Q: The target is a polymerase nucleotidyl transferase domain-containing protein: MGLEENIDQRLKRIKPTLQEKYHVSKIGYFGSFAREEQTEESDIDILVEFSKPIGLEFVSLKEYLEQELNRSVDLVTVKALKPQLKESILREVIYQ

The starting antibody Fv, numbered sequentially along each chain, is: VH: QITLKESGPTLVKPTQTLTLTCTFSGFSLTNSRRGVSWIRQPPGKALEWLASIWYDDNKYYNPSLKSRLTVTKDTSKNQVVLTMTNMDPVDTATYYCARDGLSGFSYWGQGTLVTVSS VL: DIQMTQSPSSLSTSVGDRVTITCRASQDIDTYLAWYQQKPGKAPKLLIYDAGTLQSGVASRFSGSGSGTDFTFTISSLQPEDVATYFCQQVYSESETFGQGTKLEIK

Co-folded model of the target and the binder:
């Protein structure tokens, strides 16, 4: 249990690539992983902000995160969150 | 893999109550901040949003149909149930359920055609 | 309730042409707008959310823009497989209403 690199360690390790290649200015996770309620089949909910628009690289970033986290990722920007979800998600998100 | 499927009667008579069940897999309404929405489409016509139910049991209804609609969920079965009272031939449509996600409806059921006739 | 008005209601054009569809909201919805493609007999498919963000797996010839009340959906070069009806949807309010649709055909 303590020998496997957790999501915090994995995100911290790849953060230089996220910043340099994908222009990520802020990244965190929320949902079941943030509440420690995840199952083996749980997706990782990732909240991201960019320093500049990345266009089609958004899909590439999602695939990169899935590869590095070895799990399906539901990738969303803060801006794209539905209004009724923003406050509760921002309250629970764990940023790196 | 996220999937949704609609089930229920395909033929109802005018004035009867329609009950449709959406059974989904690949996500849960107990530990995600998601919802399930019901949408209908009369043949050859536009999509019409009917109702939504969210993880926290908040429910929202199309104002023009609110008196006829009830949506409930059974999170242990991964099911959402839509009930629509006093059916009329104009309610003939394909009924869809969809996962109401963080920013849009990215997963839809295949839909079920419900015909309302004598 | 927020009403969504699409224009045009139908459009017939040629392969390779640029296609533009517009959607107008009855009130300011910021960028909380999605675009869907629906082919006959199939459920709608999400193409674009947040007015201009492309959904995963969607071809790059599709794009969206706009904010507030006026939104535009564009196909840069129409392909035969793009024959479909296109819908906009506001997701600003909990009553997530759709536009009436635009039927796109190839001459």
């Amino acid at each position: 249990m303590g020998l496997e690199e957790n999501i915090d360690q994995r995100l911290k390790r790849i953060k230089p690539t996220l910043q340099e290649k994908y222009h990520v200015s802020k990244i965190g996770y929320f949902g079941s992983f943030a509440r420690e309620e995840q199952t083996e089949e749980s997706d990782i909910d990732i909240l991201v902000e960019f320093s500049k628009p990345i266009g089609l690289e958004f899909v590439s970033l999602k695939e990169y995160l899935e590869q590095e986290l070895n799990r399906s990722v539901d990738l969303v920007t803060v801006k794209a969150l539905k209004p009724q979800l923003k406050e509760s998600i921002l309250r629970e998100v764990i940023y790196q | 893999q996220i999937t949704l499927k609609e089930s229920g009667p395909t033929l109802v008579k005018p004035t009867q109550t329609l009950t449709l069940t959406c059974t989904f897999s690949g996500f849960s309404l107990t530990n995600s901040r998601r919802g399930v929405s019901w949408i209908r489409q009369p043949p050859g016509k536009a999509l019409e949003w009917l109702a939504s139910i969210w993880y926290d049991d908040n429910k929202y209804y199309n104002p023009s149909l609110k008196s006829r609609l009830t949506v409930t969920k059974d999170t242990s079965k991964n099911q959402v149930v839509l009930t629509m009272t006093n059916m009329d031939p104009v309610d003939t449509a394909t009924y869809y359920c969809a996962r109401d996600g963080l920013s849009g409806f990215s997963y839809w059921g295949q839909g079920t055609l419900v015909t309302v006739s004598s | 309730d927020i009403q969504m008005t699409q224009s045009p209601s139908s459009l017939s054009t040629s392969v390779g042409d640029r296609v533009t569809i517009t959607c107008r909201a009855s009130q300011d919805i910021d960028t909380y707008l999605a675009w869907y493609q629906q082919k006959p007999g199939k459920a709608p498919k999400l193409l674009i959310y947040d007015a201009g963000t492309l959904q995963s797996g969607v071809a790059s010839r599709f794009s969206g823009s706009g904010s507030g009340t006026d939104f535009t959906f564009t196909i840069s070069s129409l392909q035969p497989e793009d024959v479909a009806t296109y819908f906009c949807q506001q997701v600003y309010s909990e009553s997530e209403t759709f536009g009436q649709g635009t039927k796109l055909e190839i001459k």

A: All structures and effects discussed here are a model's predictions, plausible but not confirmed by measurement.

Q: In the first round, does heavy L102→V bind the target more tightly than the starting design?

A: No, predicted binding is far weaker. In CDR-H3, leucine rests against target F30, V76 and L81 and makes a backbone-to-backbone hydrogen bond with target K82. Valine keeps V76 and L81 but loses F30 and that bond, which new contacts elsewhere do not offset. The shorter side chain probably cannot span this hydrophobic patch.

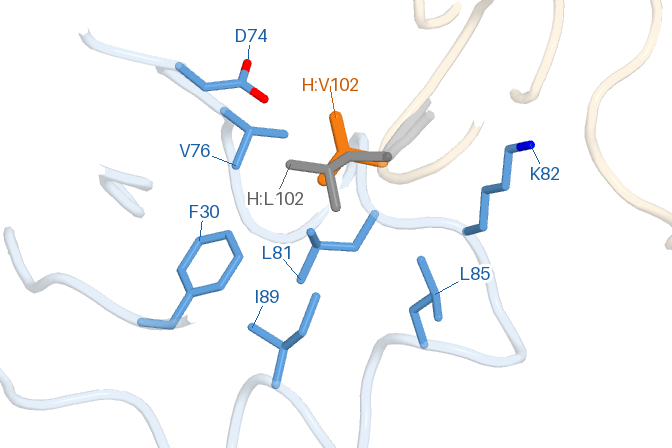
Heavy L102→V, with the old side chain gray, the new one orange, and target residues including F30, V76 and L81 blue. Only one of the repeated predictions is pictured each time, with dashes for its possible hydrogen bonds; some don't hold up in repeat predictions, and the text doesn't count them.

Q: Does light Y92→I sacrifice binding strength?

A: No, modelled strength is about the same. This CDR-L3 tyrosine lies against target P83, while isoleucine only grazes it, so the ring seems dispensable. With nothing gained, tyrosine stays.

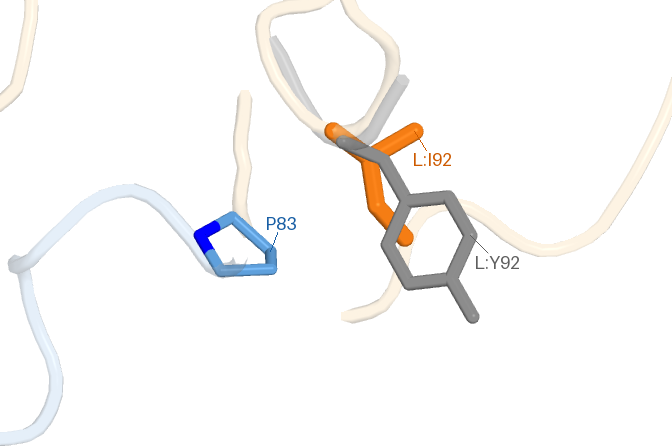
Light Y92→I beside target P83.

Q: Would you expect light Y32→W to help the binder engage the target?

A: No, it should hinder engagement severely. The CDR-L1 tyrosine sits against target K82 and P83 and hydrogen-bonds to target K86 and the L81 backbone. Tryptophan is bulkier and lacks the hydroxyl, which may spoil that fit, but the variant has no reliably predicted placement to inspect.

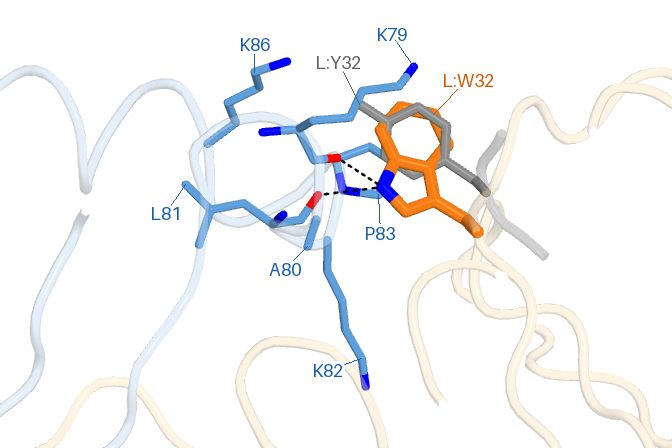
Light Y32→W with target K79 through P83 and K86.

Q: Does heavy L102→I + light D50→F weaken or strengthen the grip?

A: It greatly weakens the predicted grip. Beforehand, heavy L102 covers the hydrophobic patch and light D50, in CDR-L2, lies against target K79 and A80. The new complex is too uncertain to show contacts, and the blame cannot be divided between the substitutions.

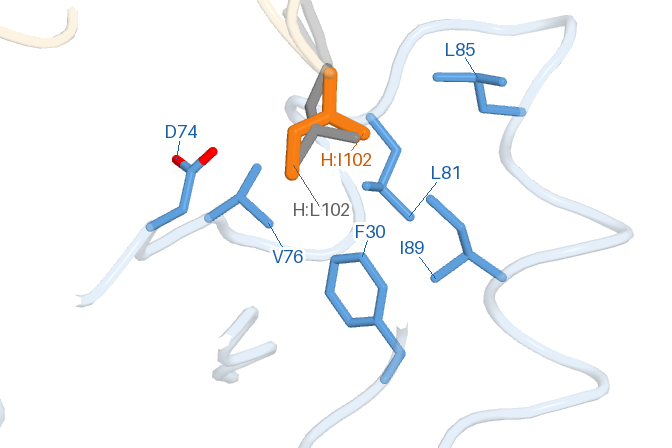
Heavy L102→I among target residues including F30, V76 and L81.

Q: What is the verdict on light D30→A + light L54→T: a help, a hindrance, or neither?

A: A hindrance, in the model. Alanine removes a CDR-L1 salt bridge to target K79. Light position 54, in CDR-L2, only brushes target L56 before, and L56 and V59 after. The lost charge pair is the likelier cause, though it is not isolated.

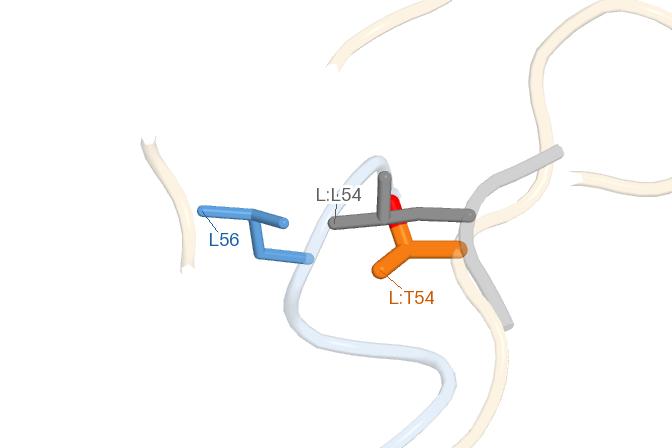
Light L54→T near target L56.

Q: Does light D50→F + light S56→E bind more tightly than the best design so far?

A: No, computed binding is much weaker. Both sit in CDR-L2. Phenylalanine still meets target K79 and A80, while glutamate turns a faint contact into a salt bridge with target K62, close to the like-charged E63. Heavy S103 loses target A80, and light V91 loses target K82. Both variants containing light F50 fare badly, suggesting that an acid suits the neighborhood of K79 better than a ring, but F50 never appears alone.

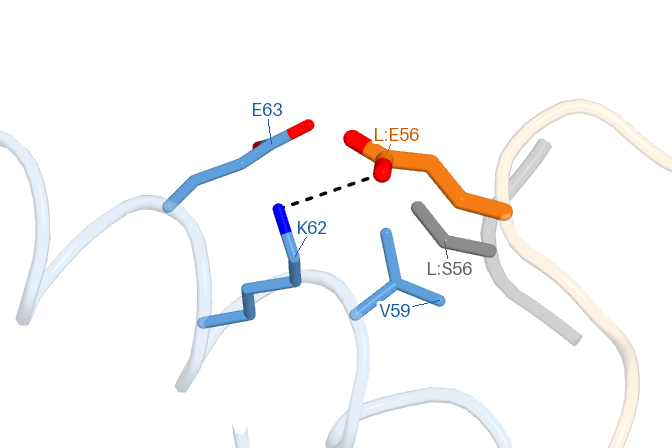
Light S56→E with target V59, K62 and E63.

Q: Does heavy S106→D + light L33→V cost any binding strength?

A: No, predicted strength improves, and this becomes the best design so far. Neither original residue, in CDR-H3 and CDR-L1 respectively, has a steady target contact. Valine adds none, and aspartate approaches the like-charged target D74, so direct contacts do not explain the gain. The loops may settle differently: light D50 gains a salt bridge to target K79, and heavy S103 trades packing against target A80 for a hydrogen bond to its backbone.

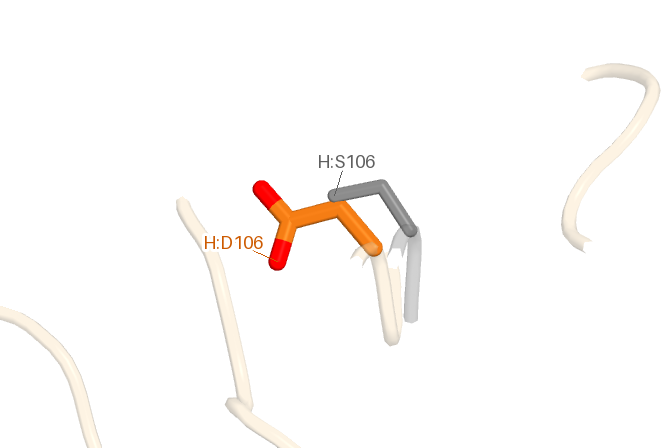
Heavy S106→D, with no target residue near enough to be drawn.

Q: Should heavy G104→S help engagement?

A: Yes, it should help, and it is carried forward. Glycine and serine both merely skim target K82 from CDR-H3. Nearby, heavy S103 regains its packing against target A80 and light Y32 settles against target L81, although light Y49 loses A80. Serine may steady the loop by being less flexible than glycine.

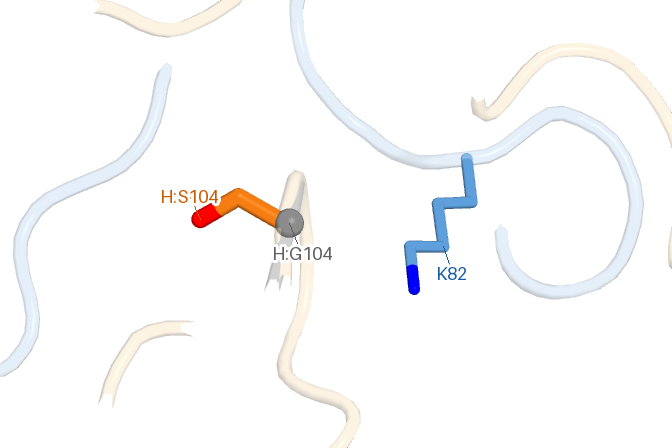
Heavy G104→S near target K82.

Q: Does light E94→T loosen or tighten the hold on the target?

A: Neither, the modelled hold is essentially unchanged. Threonine in CDR-L3 rests against target Q84, which glutamate hardly reaches, but the closer contact seems to add little. It is not kept.

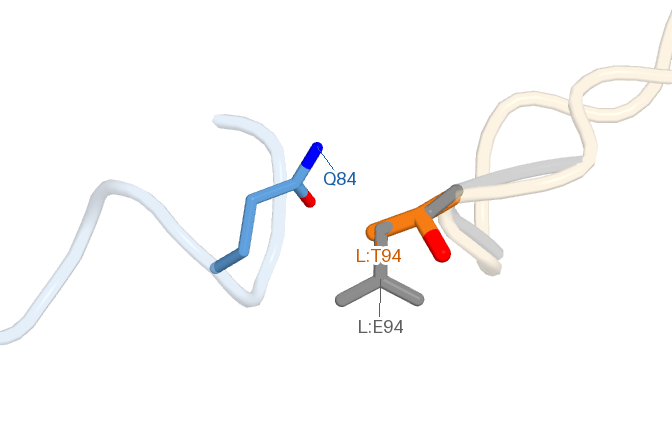
Light E94→T beside target Q84.

Q: Is heavy R33→K + heavy R34→G a help, a hindrance, or neither?

A: A large predicted hindrance. In CDR-H1, lysine preserves most of what heavy R33 does, including a hydrogen bond to target S88, contact with I89 and a salt bridge to E92. Glycine, however, gives up the salt bridges from heavy R34 to target D45 and D74. Leaving those acids without this partner probably does most of the damage.

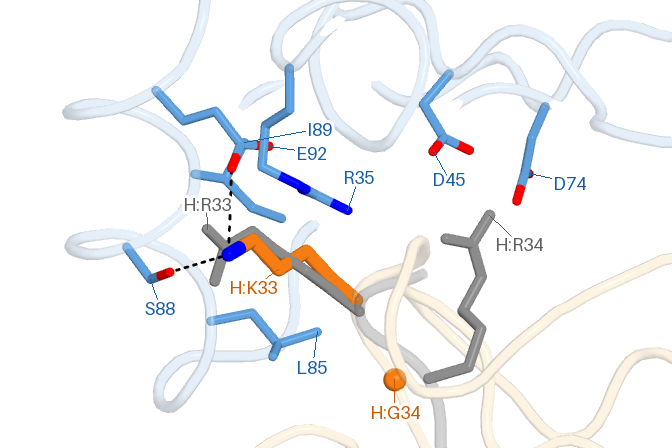
Heavy R33→K + heavy R34→G with target residues including D45, D74, S88 and E92.

Q: Does heavy G26→P + heavy D100→S bind more tightly than the best design so far?

A: No, binding is expected to be weaker. Proline gives CDR-H1 a new contact with target E41, but serine in CDR-H3 barely reaches target K82, where aspartate forms a salt bridge. The charge pair seems worth more than the added packing.

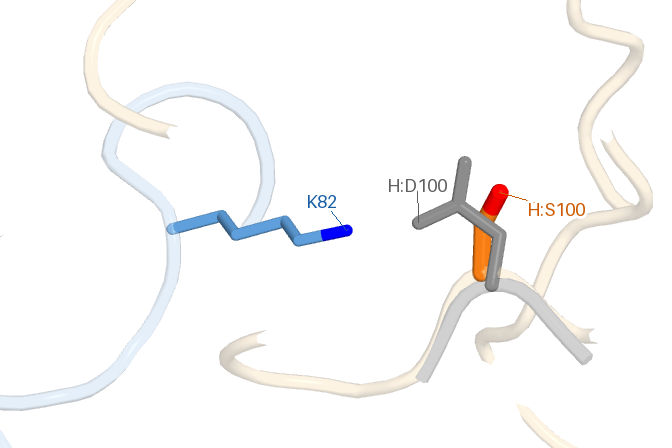
Heavy D100→S beside target K82.

Q: Does heavy N31→W + heavy R99→H sacrifice binding strength?

A: Yes, computed strength drops. Tryptophan keeps the CDR-H1 backbone hydrogen bond to target R35 and adds contact with target S32. Histidine, shorter than arginine and mostly neutral, loses the CDR-H3 salt bridge to target D74. That is a plausible cause, although light-chain contacts with target F58 and K62 also disappear.

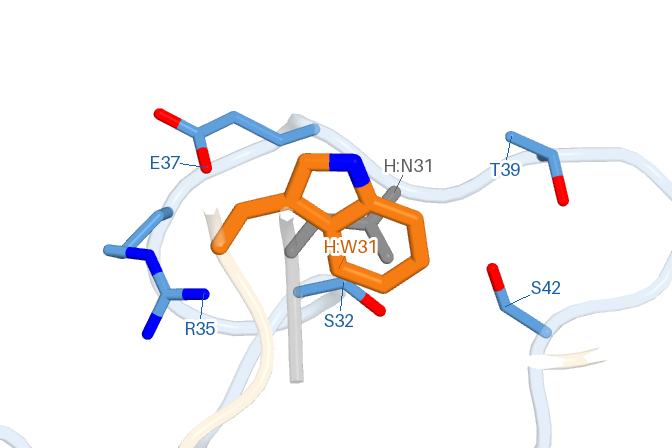
Heavy N31→W with target residues including S32, R35 and E37.

Q: Would you expect heavy D100→Y + light D30→I to help?

A: No, it should hinder engagement greatly. The two aspartates pair with target K82 and K79 respectively, and neither replacement is charged. Losing both salt bridges is a reasonable explanation, but the model cannot place this variant with confidence.

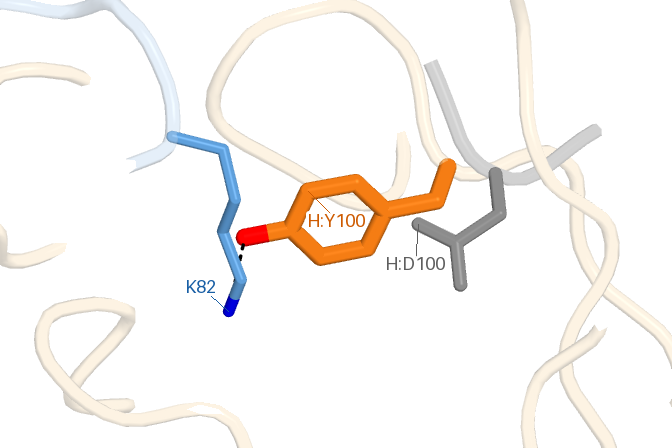
Heavy D100→Y with target K82.

Q: Does heavy S32→K + heavy F105→L weaken or strengthen the grip?

A: Neither, the predicted grip is about the same, so the pair is not adopted. Where serine in CDR-H1 only grazes target R35, lysine forms a salt bridge with target D45 and a hydrogen bond to the D43 backbone. In CDR-H3, leucine loses phenylalanine's faint touch on target K82, and heavy G101 loses its backbone hydrogen bond to that residue. The gains and losses may cancel.

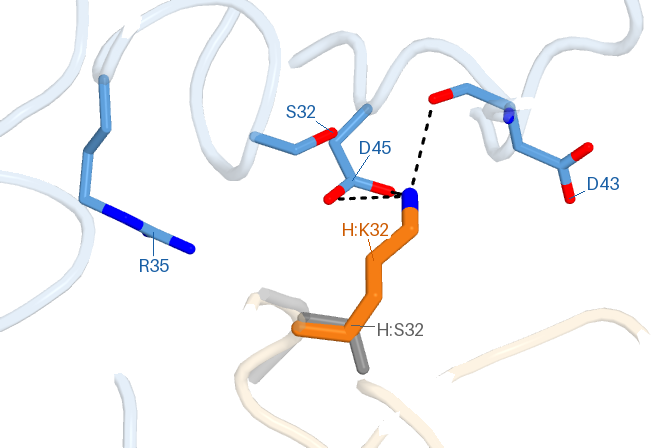
Heavy S32→K with target S32, R35, D43 and D45.

Q: What is the verdict on heavy S32→Y + heavy W54→Q?

A: A hindrance, as modelled. Tyrosine, like serine, makes only glancing contact, here with target R35 and D43. In CDR-H2, glutamine loses the packing of tryptophan against target L85, a hydrophobic residue that probably prefers the large ring. Packing against target A80 and L81 also diminishes.

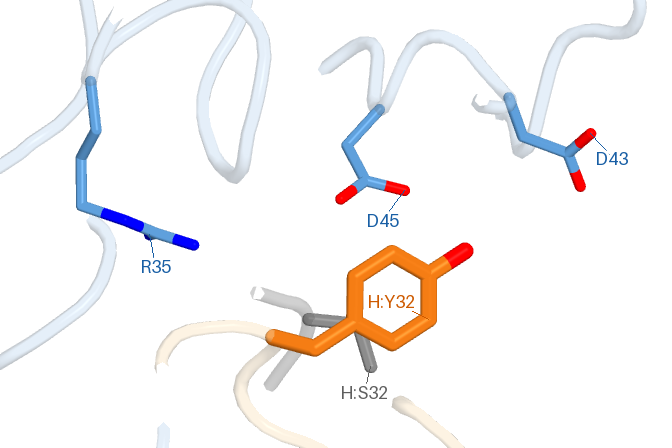
Heavy S32→Y with target R35, D43 and D45.

Q: Does heavy S104→E bind more tightly than the best design so far?

A: No, predicted binding is far weaker. Like serine, glutamate scarcely touches target K82, forming no salt bridge, and heavy S103 loses its packing against target A80. The contacts hardly explain so large a drop. Since serine outperforms both glycine and glutamate, this spot may favor a small, neutral side chain.

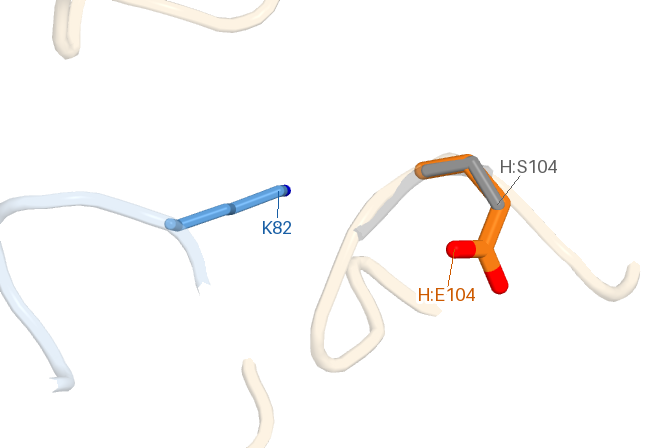
Heavy S104→E near target K82.

Q: Does heavy R33→Y + heavy S103→T give up binding strength?

A: No, modelled strength improves, and both are kept. Tyrosine replaces arginine's salt bridge to target E92 with a hydrogen bond and lies against target F30, S88, I89 and E92. It also removes a positive charge near target R35. Threonine still rests against target A80. Hydrogen bonds to target S88 and the A80 backbone are lost, as is some light-chain packing. Broader packing by the ring and less repulsion may explain the gain, but this round does not separate the substitutions.

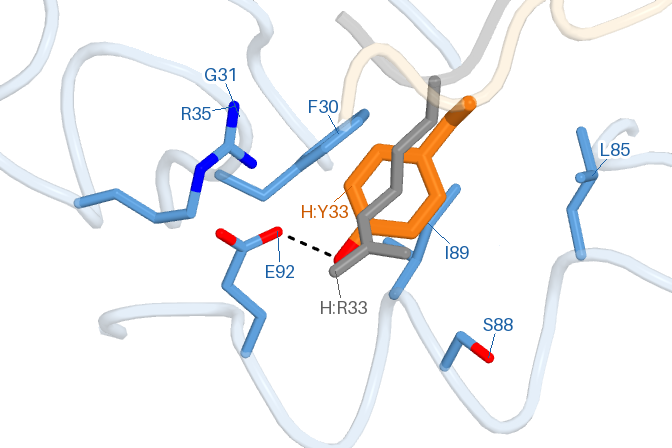
Heavy R33→Y with target residues including F30, R35, S88, I89 and E92.

Q: Which design ranks highest overall?

A: The one carrying heavy R33→Y + heavy S103→T + heavy G104→S + heavy S106→D + light L33→V. It is predicted to bind far better than the start, with a confidently modelled interface: VH: QITLKESGPTLVKPTQTLTLTCTFSGFSLTNSYRGVSWIRQPPGKALEWLASIWYDDNKYYNPSLKSRLTVTKDTSKNQVVLTMTNMDPVDTATYYCARDGLTSFDYWGQGTLVTVSS VL: DIQMTQSPSSLSTSVGDRVTITCRASQDIDTYVAWYQQKPGKAPKLLIYDAGTLQSGVASRFSGSGSGTDFTFTISSLQPEDVATYFCQQVYSESETFGQGTKLEIK

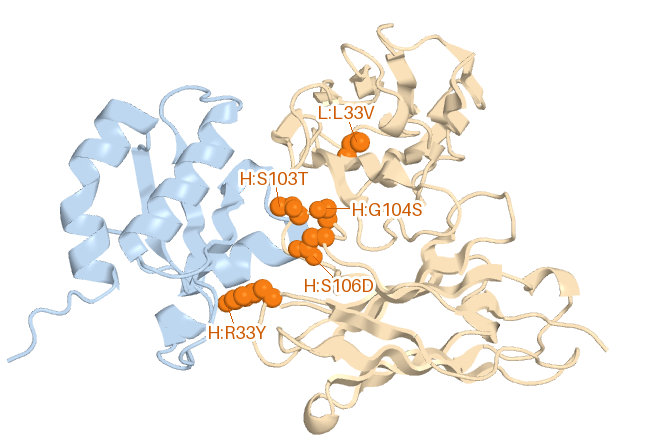
The whole final complex, with the target pale blue, the binder pale orange, and side chains that differ from the start as orange spheres.

Q: What does this target want from a binder?

A: The predictions favor a close fit around target residues 79 to 86, supported by complementary charges. Single substitutions give the clearest evidence: leucine at heavy 102 for target F30, V76 and L81, tyrosine at light 32 for packing and hydrogen bonds around target K82, and a small serine at heavy 104.

Paired substitutions suggest keeping arginines at heavy 34 and 99 for the acidic patch of target D45 and D74, aspartate at heavy 100 for target K82, and acids near target K79. Light D50 supplies that last salt bridge in the final design, where light D30 no longer makes one. Aromatic rings appear to suit heavy 33 and 54, against the target helix bearing L85, S88 and I89. Light 92 and 94 look more tolerant.

The predictions argue against shortening heavy L102, enlarging light Y32, putting a long acidic side chain at heavy 104, or neutralizing the binder's partners for target D74, K79 and K82. An added contact elsewhere does not by itself make a better design.